Designing a nanobody against a MerR family regulator from Nocardia

The surface this nanobody covers is mostly helical, with exposed leucines bordered by charged side chains. It belongs to a MerR family transcriptional regulator from Nocardia, possibly just one domain of the protein. All structures and binding changes here come from a computational model, not from measurement.

Target sequence: MDDDMLFTIGALAERTGLTVKTIRFYSDKGIVPPTAHSPTGYRLYDADAAARLELVRTLRELGIGLSTVARCWRTRPL

Starting nanobody: QVQLVESGGGLVQAGGSLRLSCAASGLTSNVVLRGWFRQAPGKEREFVAAIMTGGRTTYADSVKGRFTISRDNSKNTQYLQMNSLKPEDTAVYYCAAVEMSSGPSRRVTVYWGQGTQVTVSS

Co-folded model of the target and the binder:
């Protein structure tokens, strides 16, 4: 089995409870950029991106402002 | 397994200072954020301050300029220095740590301390 599982935005919405619109917004802002694009151009996300999206959701639920959340990625060691 | 233990709370007069500590055990290298939150009687828990893995800090508007979050990674301890305290700062203060597990079933987990009371008298 290939360990490079990729998620569509729809699959991420189901996983996180976020709307497709919200996920697209985070992607466009570079907070959770797509991992790849399909041959037809739609966005695909790996497990790391899905986890980062869940992190963004969690921090926002804790009341941490979006500008701070957006900077979390740039300082997080990977 | 994971334990967060706050200390340093107490009674202080308005204008005074307190330093809260939070000792952590059982956390992994996957901690992405450490934070302080507070809850006054009859109110929802609110964000106070956070420090991220890279050292960037953020504060609620109500405490900016008065409170400072810091950490000592060698001791797995985070701190909240609270200056110029006001009666409205009276609350139970909770430390928190946000951990992101690795692997295909990645989870984000928030760990909470039991809380320490801070009471600011006028």

Numbering is sequential along each chain, rather than by an antibody scheme. At the start, the binder's CDR1 loop rests on target L55 and L59, CDR2 on target T68, R71 and C72, and CDR3 on the helix from target D48 to T58. Framework residues F37, F47 and W112 cover target L62 and I64. Each variant mutates the current lead, initially this starting design.

Is this binder improved by M to L at position 52, R to E at 56 and V to K at 108? It appears not; predicted binding worsens sharply. No reliable pose emerges. In the lead, binder M52 touches target C72, R56 lies against the like-charged target R71, and V108 rests on target E54, L55 and T58. A charged lysine may suit that partly greasy site poorly.

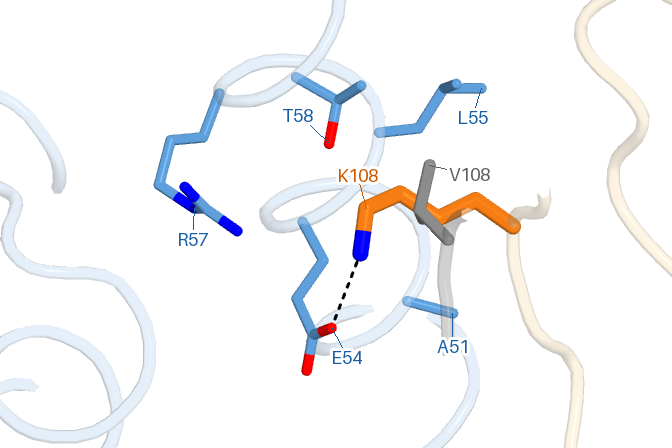
V to K at position 108 near target E54, L55 and T58, with the old side chain gray, the new one orange and target residues blue. Dashes in these pictures mark polar contacts in a single prediction; only those that persist from model to model count as bonds in the text.

Is the version with M to F at position 52, T to I at 58, M to R at 100 and P to R at 104 a better binder than the current lead? No, it is predicted to be far poorer. The model cannot place it with confidence. The CDR2 mutations add bulk against target C72 and T68, while R100 puts a charge where methionine covered target A51 and L55. Either could be responsible.

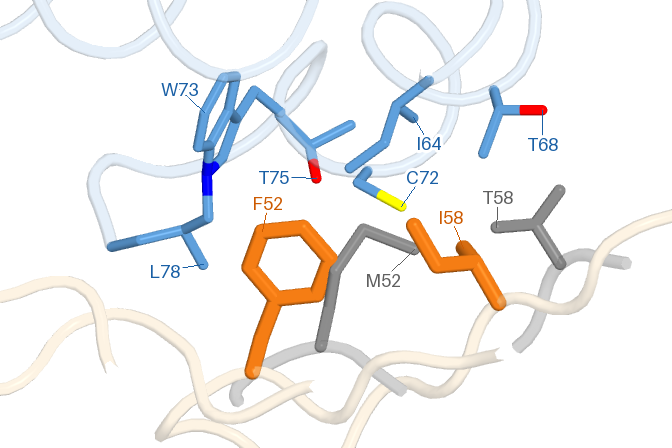
M to F at position 52 and T to I at 58, near target T68 and C72.

Do M to F at position 52 and V to W at 108 weaken binding? Yes, the prediction is much weaker. Again there is no dependable pose. Both mutations put large rings at existing contacts, by target C72 and L55 respectively, so crowding is plausible.

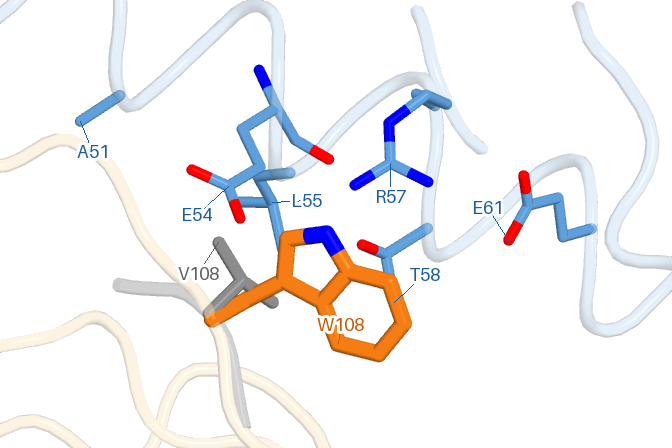
V to W at position 108, laid onto the earlier pose by target E54, L55 and T58.

Is the binder improved by R to F at position 106 and V to P at 108, both in CDR3? It appears so in the model. Binder R106 had a salt bridge to target D48 and touched A51; phenylalanine instead spreads over target F7, R15, A47, A50 and A51. Compact proline keeps valine's contacts. The broader nonpolar contact may outweigh the lost bridge, and this variant becomes the current lead.

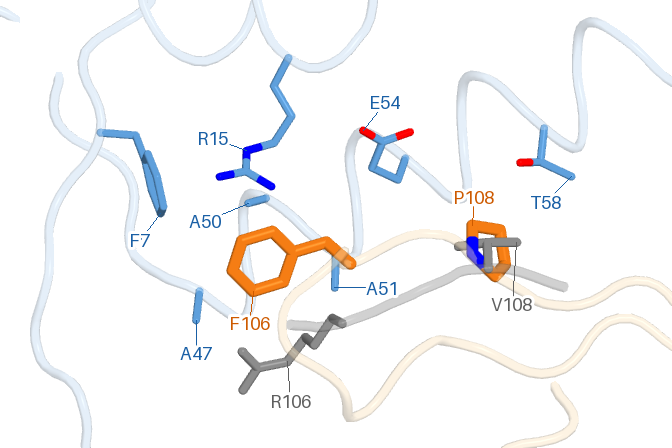
R to F at position 106 and V to P at 108, with target F7, R15, A51 and E54.

Does the version with L to V at position 33, R to K at 56, T to L at 58 and R to I at 107 bind better than the current lead? No, they are predicted to be on par. In a shifted pose, binder K56 hydrogen-bonds to the backbone of target R71. Binder L58 trades threonine's hydrogen bond to target T68 for wider packing, while F106 loses target F7. Gains and losses may cancel, and the lead stays.

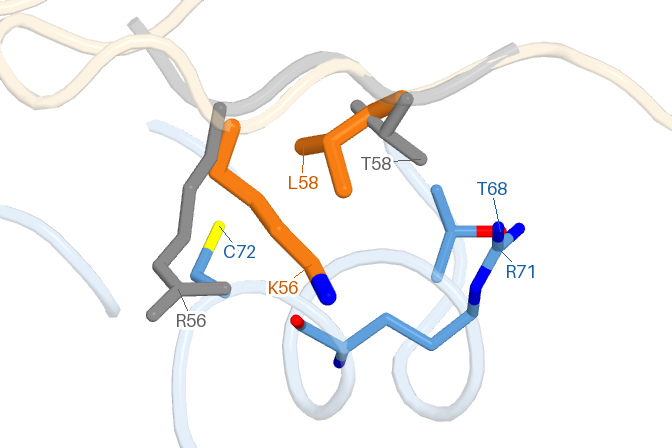
T to L at position 58 and R to K at 56 by target T68, R71 and C72, with the old binder laid onto the new pose.

Do F to Y at position 106 and R to T at 107 weaken binding? Yes, according to the model. Tyrosine only grazes target A51, giving up phenylalanine's broad contact, perhaps because its hydroxyl is awkward to bury there. Binder position 107 loses only a faint touch on target E54.

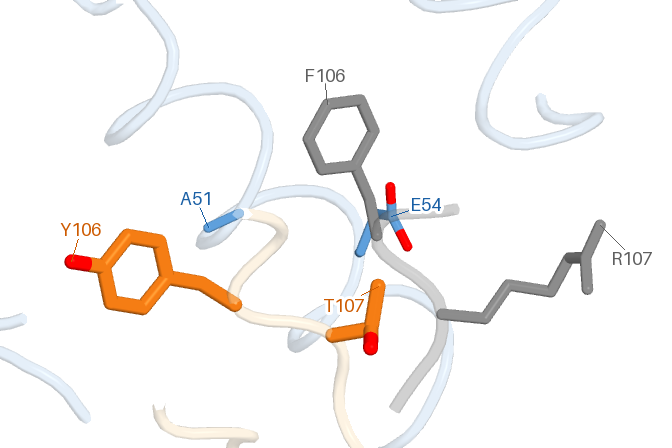
F to Y at position 106 and R to T at 107 near target A51 and E54, with the old binder laid onto the new pose.

Is the binder improved by V to A at position 32, F to I at 106 and P to K at 108? It appears not; computed binding falls steeply. Binder A32 still meets target L55, but I106 no longer reaches target F7 or R15. Binder K108 forms a salt bridge with target E54, yet leaves L55 and approaches the positive R57. The pose shifts, and the bridge seems poor compensation for the lost packing.

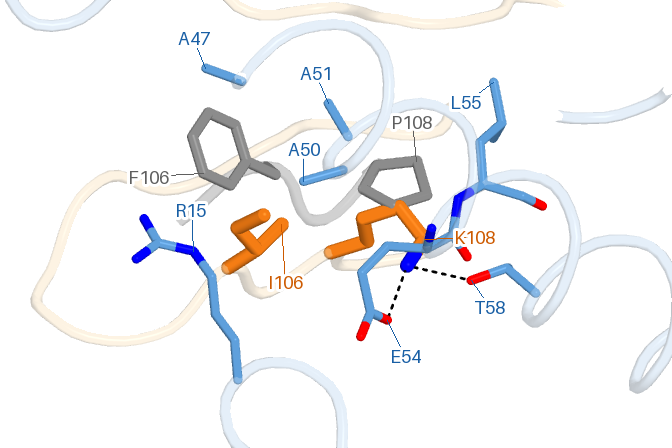
F to I at position 106 and P to K at 108, with target A51, E54 and L55.

Is the variant with P to Y at position 104 and S to G at 105 a better binder? No, it is expected to be poorer. Both CDR3 positions only brushed the target near R15, and tyrosine finds no lasting partner. The contacts explain little; losing proline and adding glycine may loosen the loop.

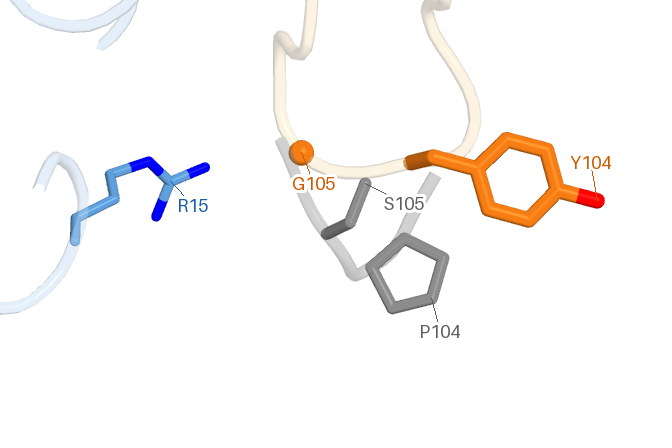
P to Y at position 104 and S to G at 105 near target R15, with the old binder laid onto the new pose.

Do R to Y at position 56, M to Q at 100, F to G at 106 and P to V at 108 weaken binding? No, they are predicted to strengthen it. Binder Y56 packs against target T68 and R71, removing a meeting of like charges. Binder Q100 hydrogen-bonds to the backbone of target A51, touches L55 and R76, and makes a backbone hydrogen bond with R76. The pose shifts, and these gains apparently outweigh losing the ring at binder position 106. All four mutations enter the current lead.

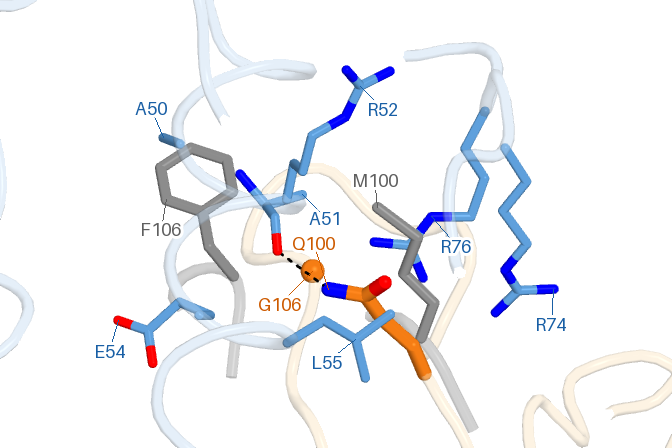
M to Q at position 100 and F to G at 106, with target A51, L55 and R76.

Is this lead improved by V to F at position 32, Q to I at 100, G to S at 103 and P to N at 104? It appears not; modelled binding worsens. Binder F32 adds contact with target L59, but I100 loses glutamine's hydrogen bonds and only skims target L55, a likely cost. Binder S103 and N104 hold no steady contact.

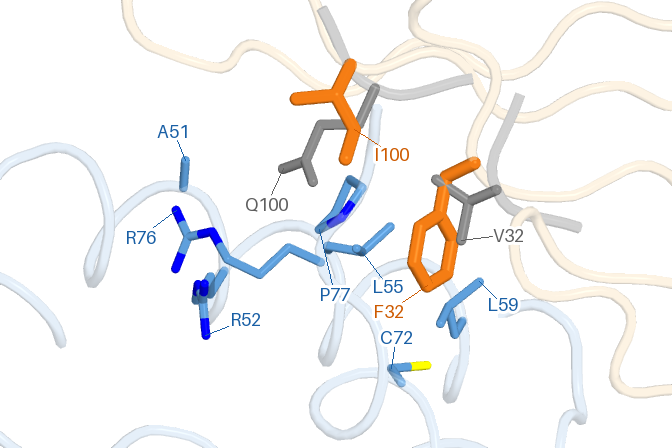
V to F at position 32 and Q to I at 100, with target A51, L55, L59 and R76.

Is the version with L to I at position 33, Q to L at 100 and S to H at 105 better than the current lead? No, it is a poorer binder in the prediction. Binder position 33 moves from target I64 to L59. Binder L100 packs against target A51, L55 and L78 but lacks the hydrogen bonds, suggesting that packing alone does not replace glutamine's amide.

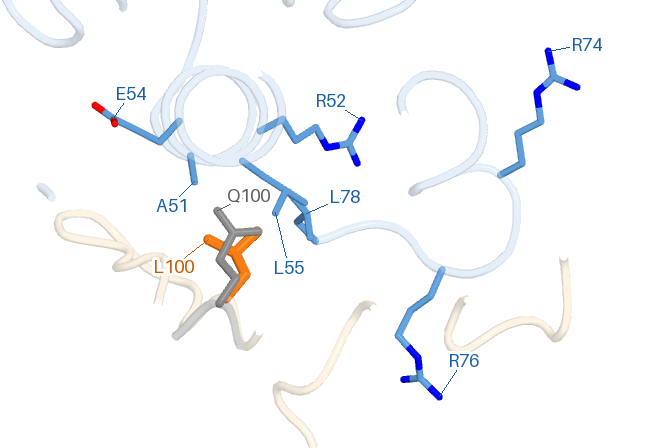
Q to L at position 100, near target A51, L55, R76 and L78.

Do N to D at position 30, S to F at 102 and S to A at 105 weaken binding? No, predicted binding looks unaffected. Binder position 30 stays off the target and 105 stays marginal. Binder F102 gains contact with target R76 and P77, but this possibly mobile tail seems to offer little, and the lead is unchanged.

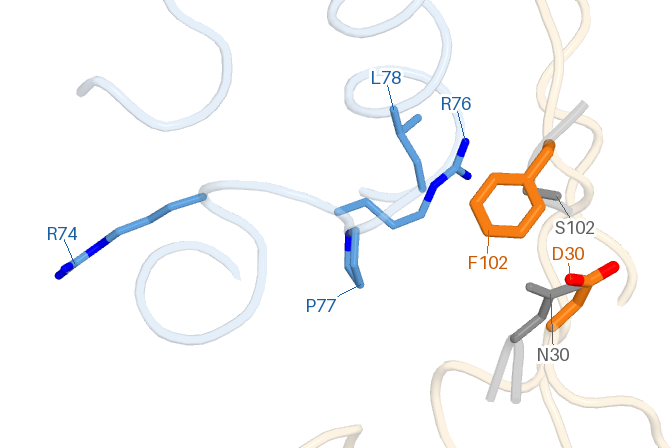
S to F at position 102 and N to D at 30, with target R76 and P77.

Is the binder improved by S to R at position 29, V to T at 98 and S to P at 105? It appears not; computed binding declines. Binder P105 settles against target R15, but the pose shifts, T98 loses valine's contact with target L59, and binder L33 leaves target I64. A hydroxyl at 98 may be unwelcome among the target's leucines.

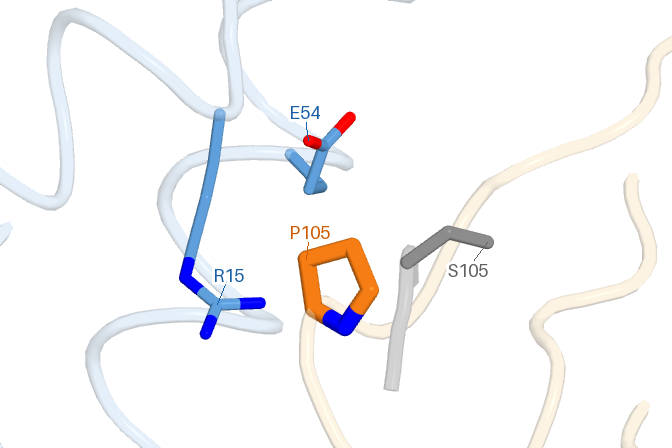
S to P at position 105 by target R15 and E54, with the old binder laid onto the new pose.

Does the version with Y to F at position 56, S to D at 102 and S to R at 105 outdo the current lead? No, the model puts them level. Binder F56 keeps tyrosine's contacts with target T68 and R71, so the hydroxyl looks dispensable. The new CDR3 charges only brush target R74 and R15. The lead stays.

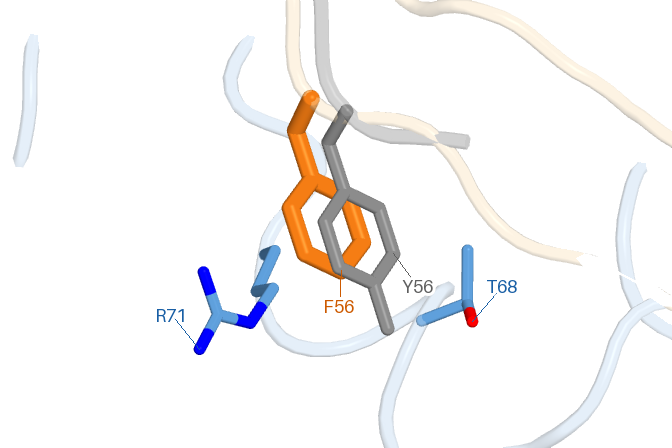
Y to F at position 56, beside target T68 and R71.

Do M to G at position 52 and V to E at 98 weaken binding? Yes, severely in the prediction. No trustworthy pose is found. Glycine removes the side chain lying on target R71 and C72, and glutamate brings a charge to the nonpolar contact with target L59.

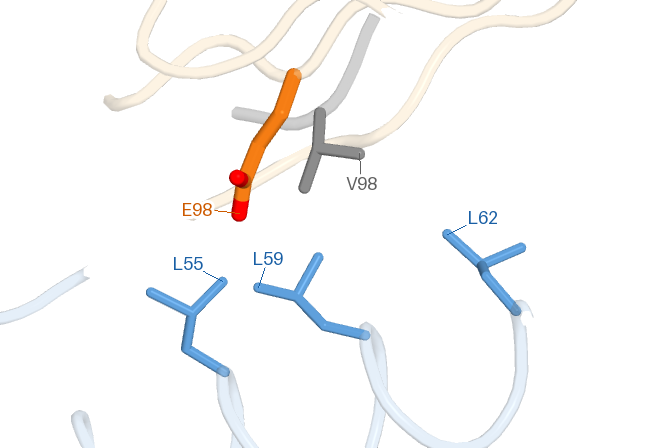
V to E at position 98, laid onto the earlier pose by target L55, L59 and L62.

Is the binder improved by M to L at position 52 and V to S at 110? It appears not; predicted binding hardly changes. Binder L52 keeps target R71 and C72 and adds T68, while position 110 remains peripheral. The lead stays, but leucine's tolerance here suggests that the other mutations hurt the first variant.

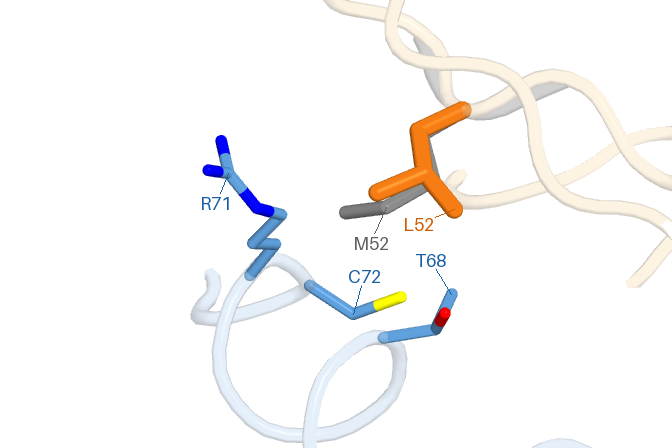
M to L at position 52, with target T68, R71 and C72.

Is the version with V to I at position 32, M to E at 52 and T to I at 57 a better binder than the current lead? Yes, it is predicted to be better. Binder I32 keeps target L55 but leaves C72, E52 keeps target C72 without forming a salt bridge, and I57 makes no steady contact. The visible gain is in CDR3, where Q100 packs against target R74 and the S101 and G103 backbones hydrogen-bond to it. How the mutations cause this is unclear. All three are carried forward.

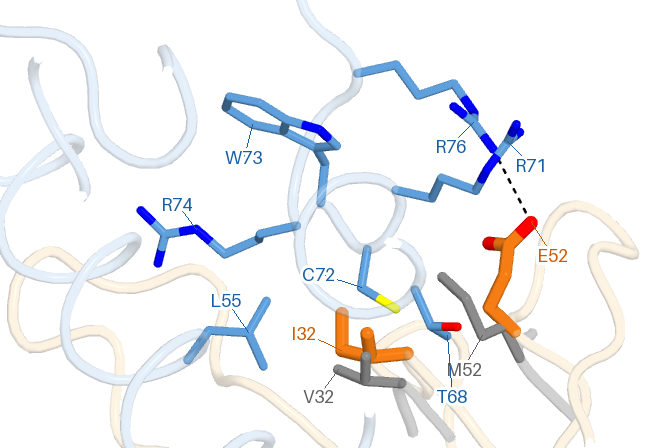
V to I at position 32 and M to E at 52, with target L55, R71, C72 and R74.

Do Y to F at position 56, T to S at 58 and V to A at 98 weaken binding? Yes, the expected loss is large. The model finds no convincing pose. Since F56 was tolerated earlier, suspicion falls on trimming binder T58, which packs against and hydrogen-bonds to target T68, or binder V98, which meets target L59.

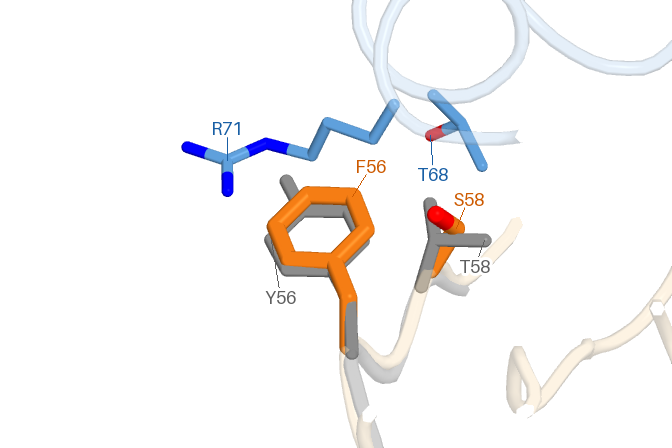
Y to F at position 56 and T to S at 58, laid onto the earlier pose by target T68 and R71.

Is the binder improved by Y to L at position 56, P to R at 104, G to R at 106 and V to T at 108? It appears not; predicted binding is much worse. The pose shifts: binder L56 leaves target T68 and R71, R104 loses proline's contact with target D3, and T108 loses the packing on target E54, L55 and T58. Extra positive charge near an arginine-rich surface may contribute.

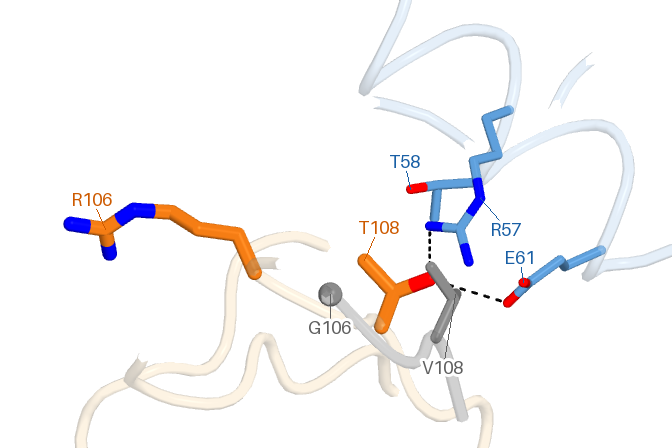
V to T at position 108 and G to R at 106 near target R57 and T58, with the old binder laid onto the new pose.

The best design overall is therefore the current lead, with a confidently modelled interface and far better predicted binding than the start. It carries I32, E52, Y56, I57, Q100 and G106, with valine restored at 108.

Final sequence: QVQLVESGGGLVQAGGSLRLSCAASGLTSNVILRGWFRQAPGKEREFVAAIETGGYITYADSVKGRFTISRDNSKNTQYLQMNSLKPEDTAVYYCAAVEQSSGPSGRVTVYWGQGTQVTVSS

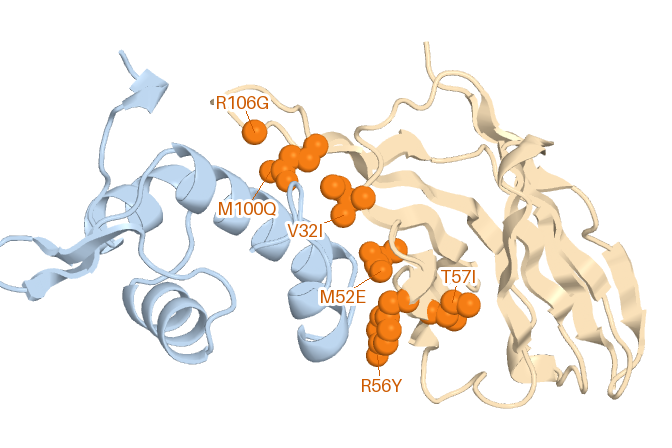
The final complex, with the target pale blue, the binder pale orange and side chains that differ from the start as orange spheres.

The predictions favor nonpolar cover for target L55, L59, L62 and I64, supplied by binder I32, L33, V98, V108 and V110 and the framework aromatics, which were never varied. Binder position 108 does best with compact valine or proline, and 98 with valine. Around that core, they favor an aromatic ring at binder position 56 against target R71, threonine at 58 for target T68, a medium-sized side chain at 52 against target C72, and glutamine at 100 for the backbone of target A51, with the following CDR3 backbone engaging target R74.

Because mutations came in groups, these preferences are inferences. The predictions argue against charged or polar residues at binder positions 98 and 108, tryptophan at 108, phenylalanine or glycine at 52, and replacing Q100 with a purely nonpolar side chain.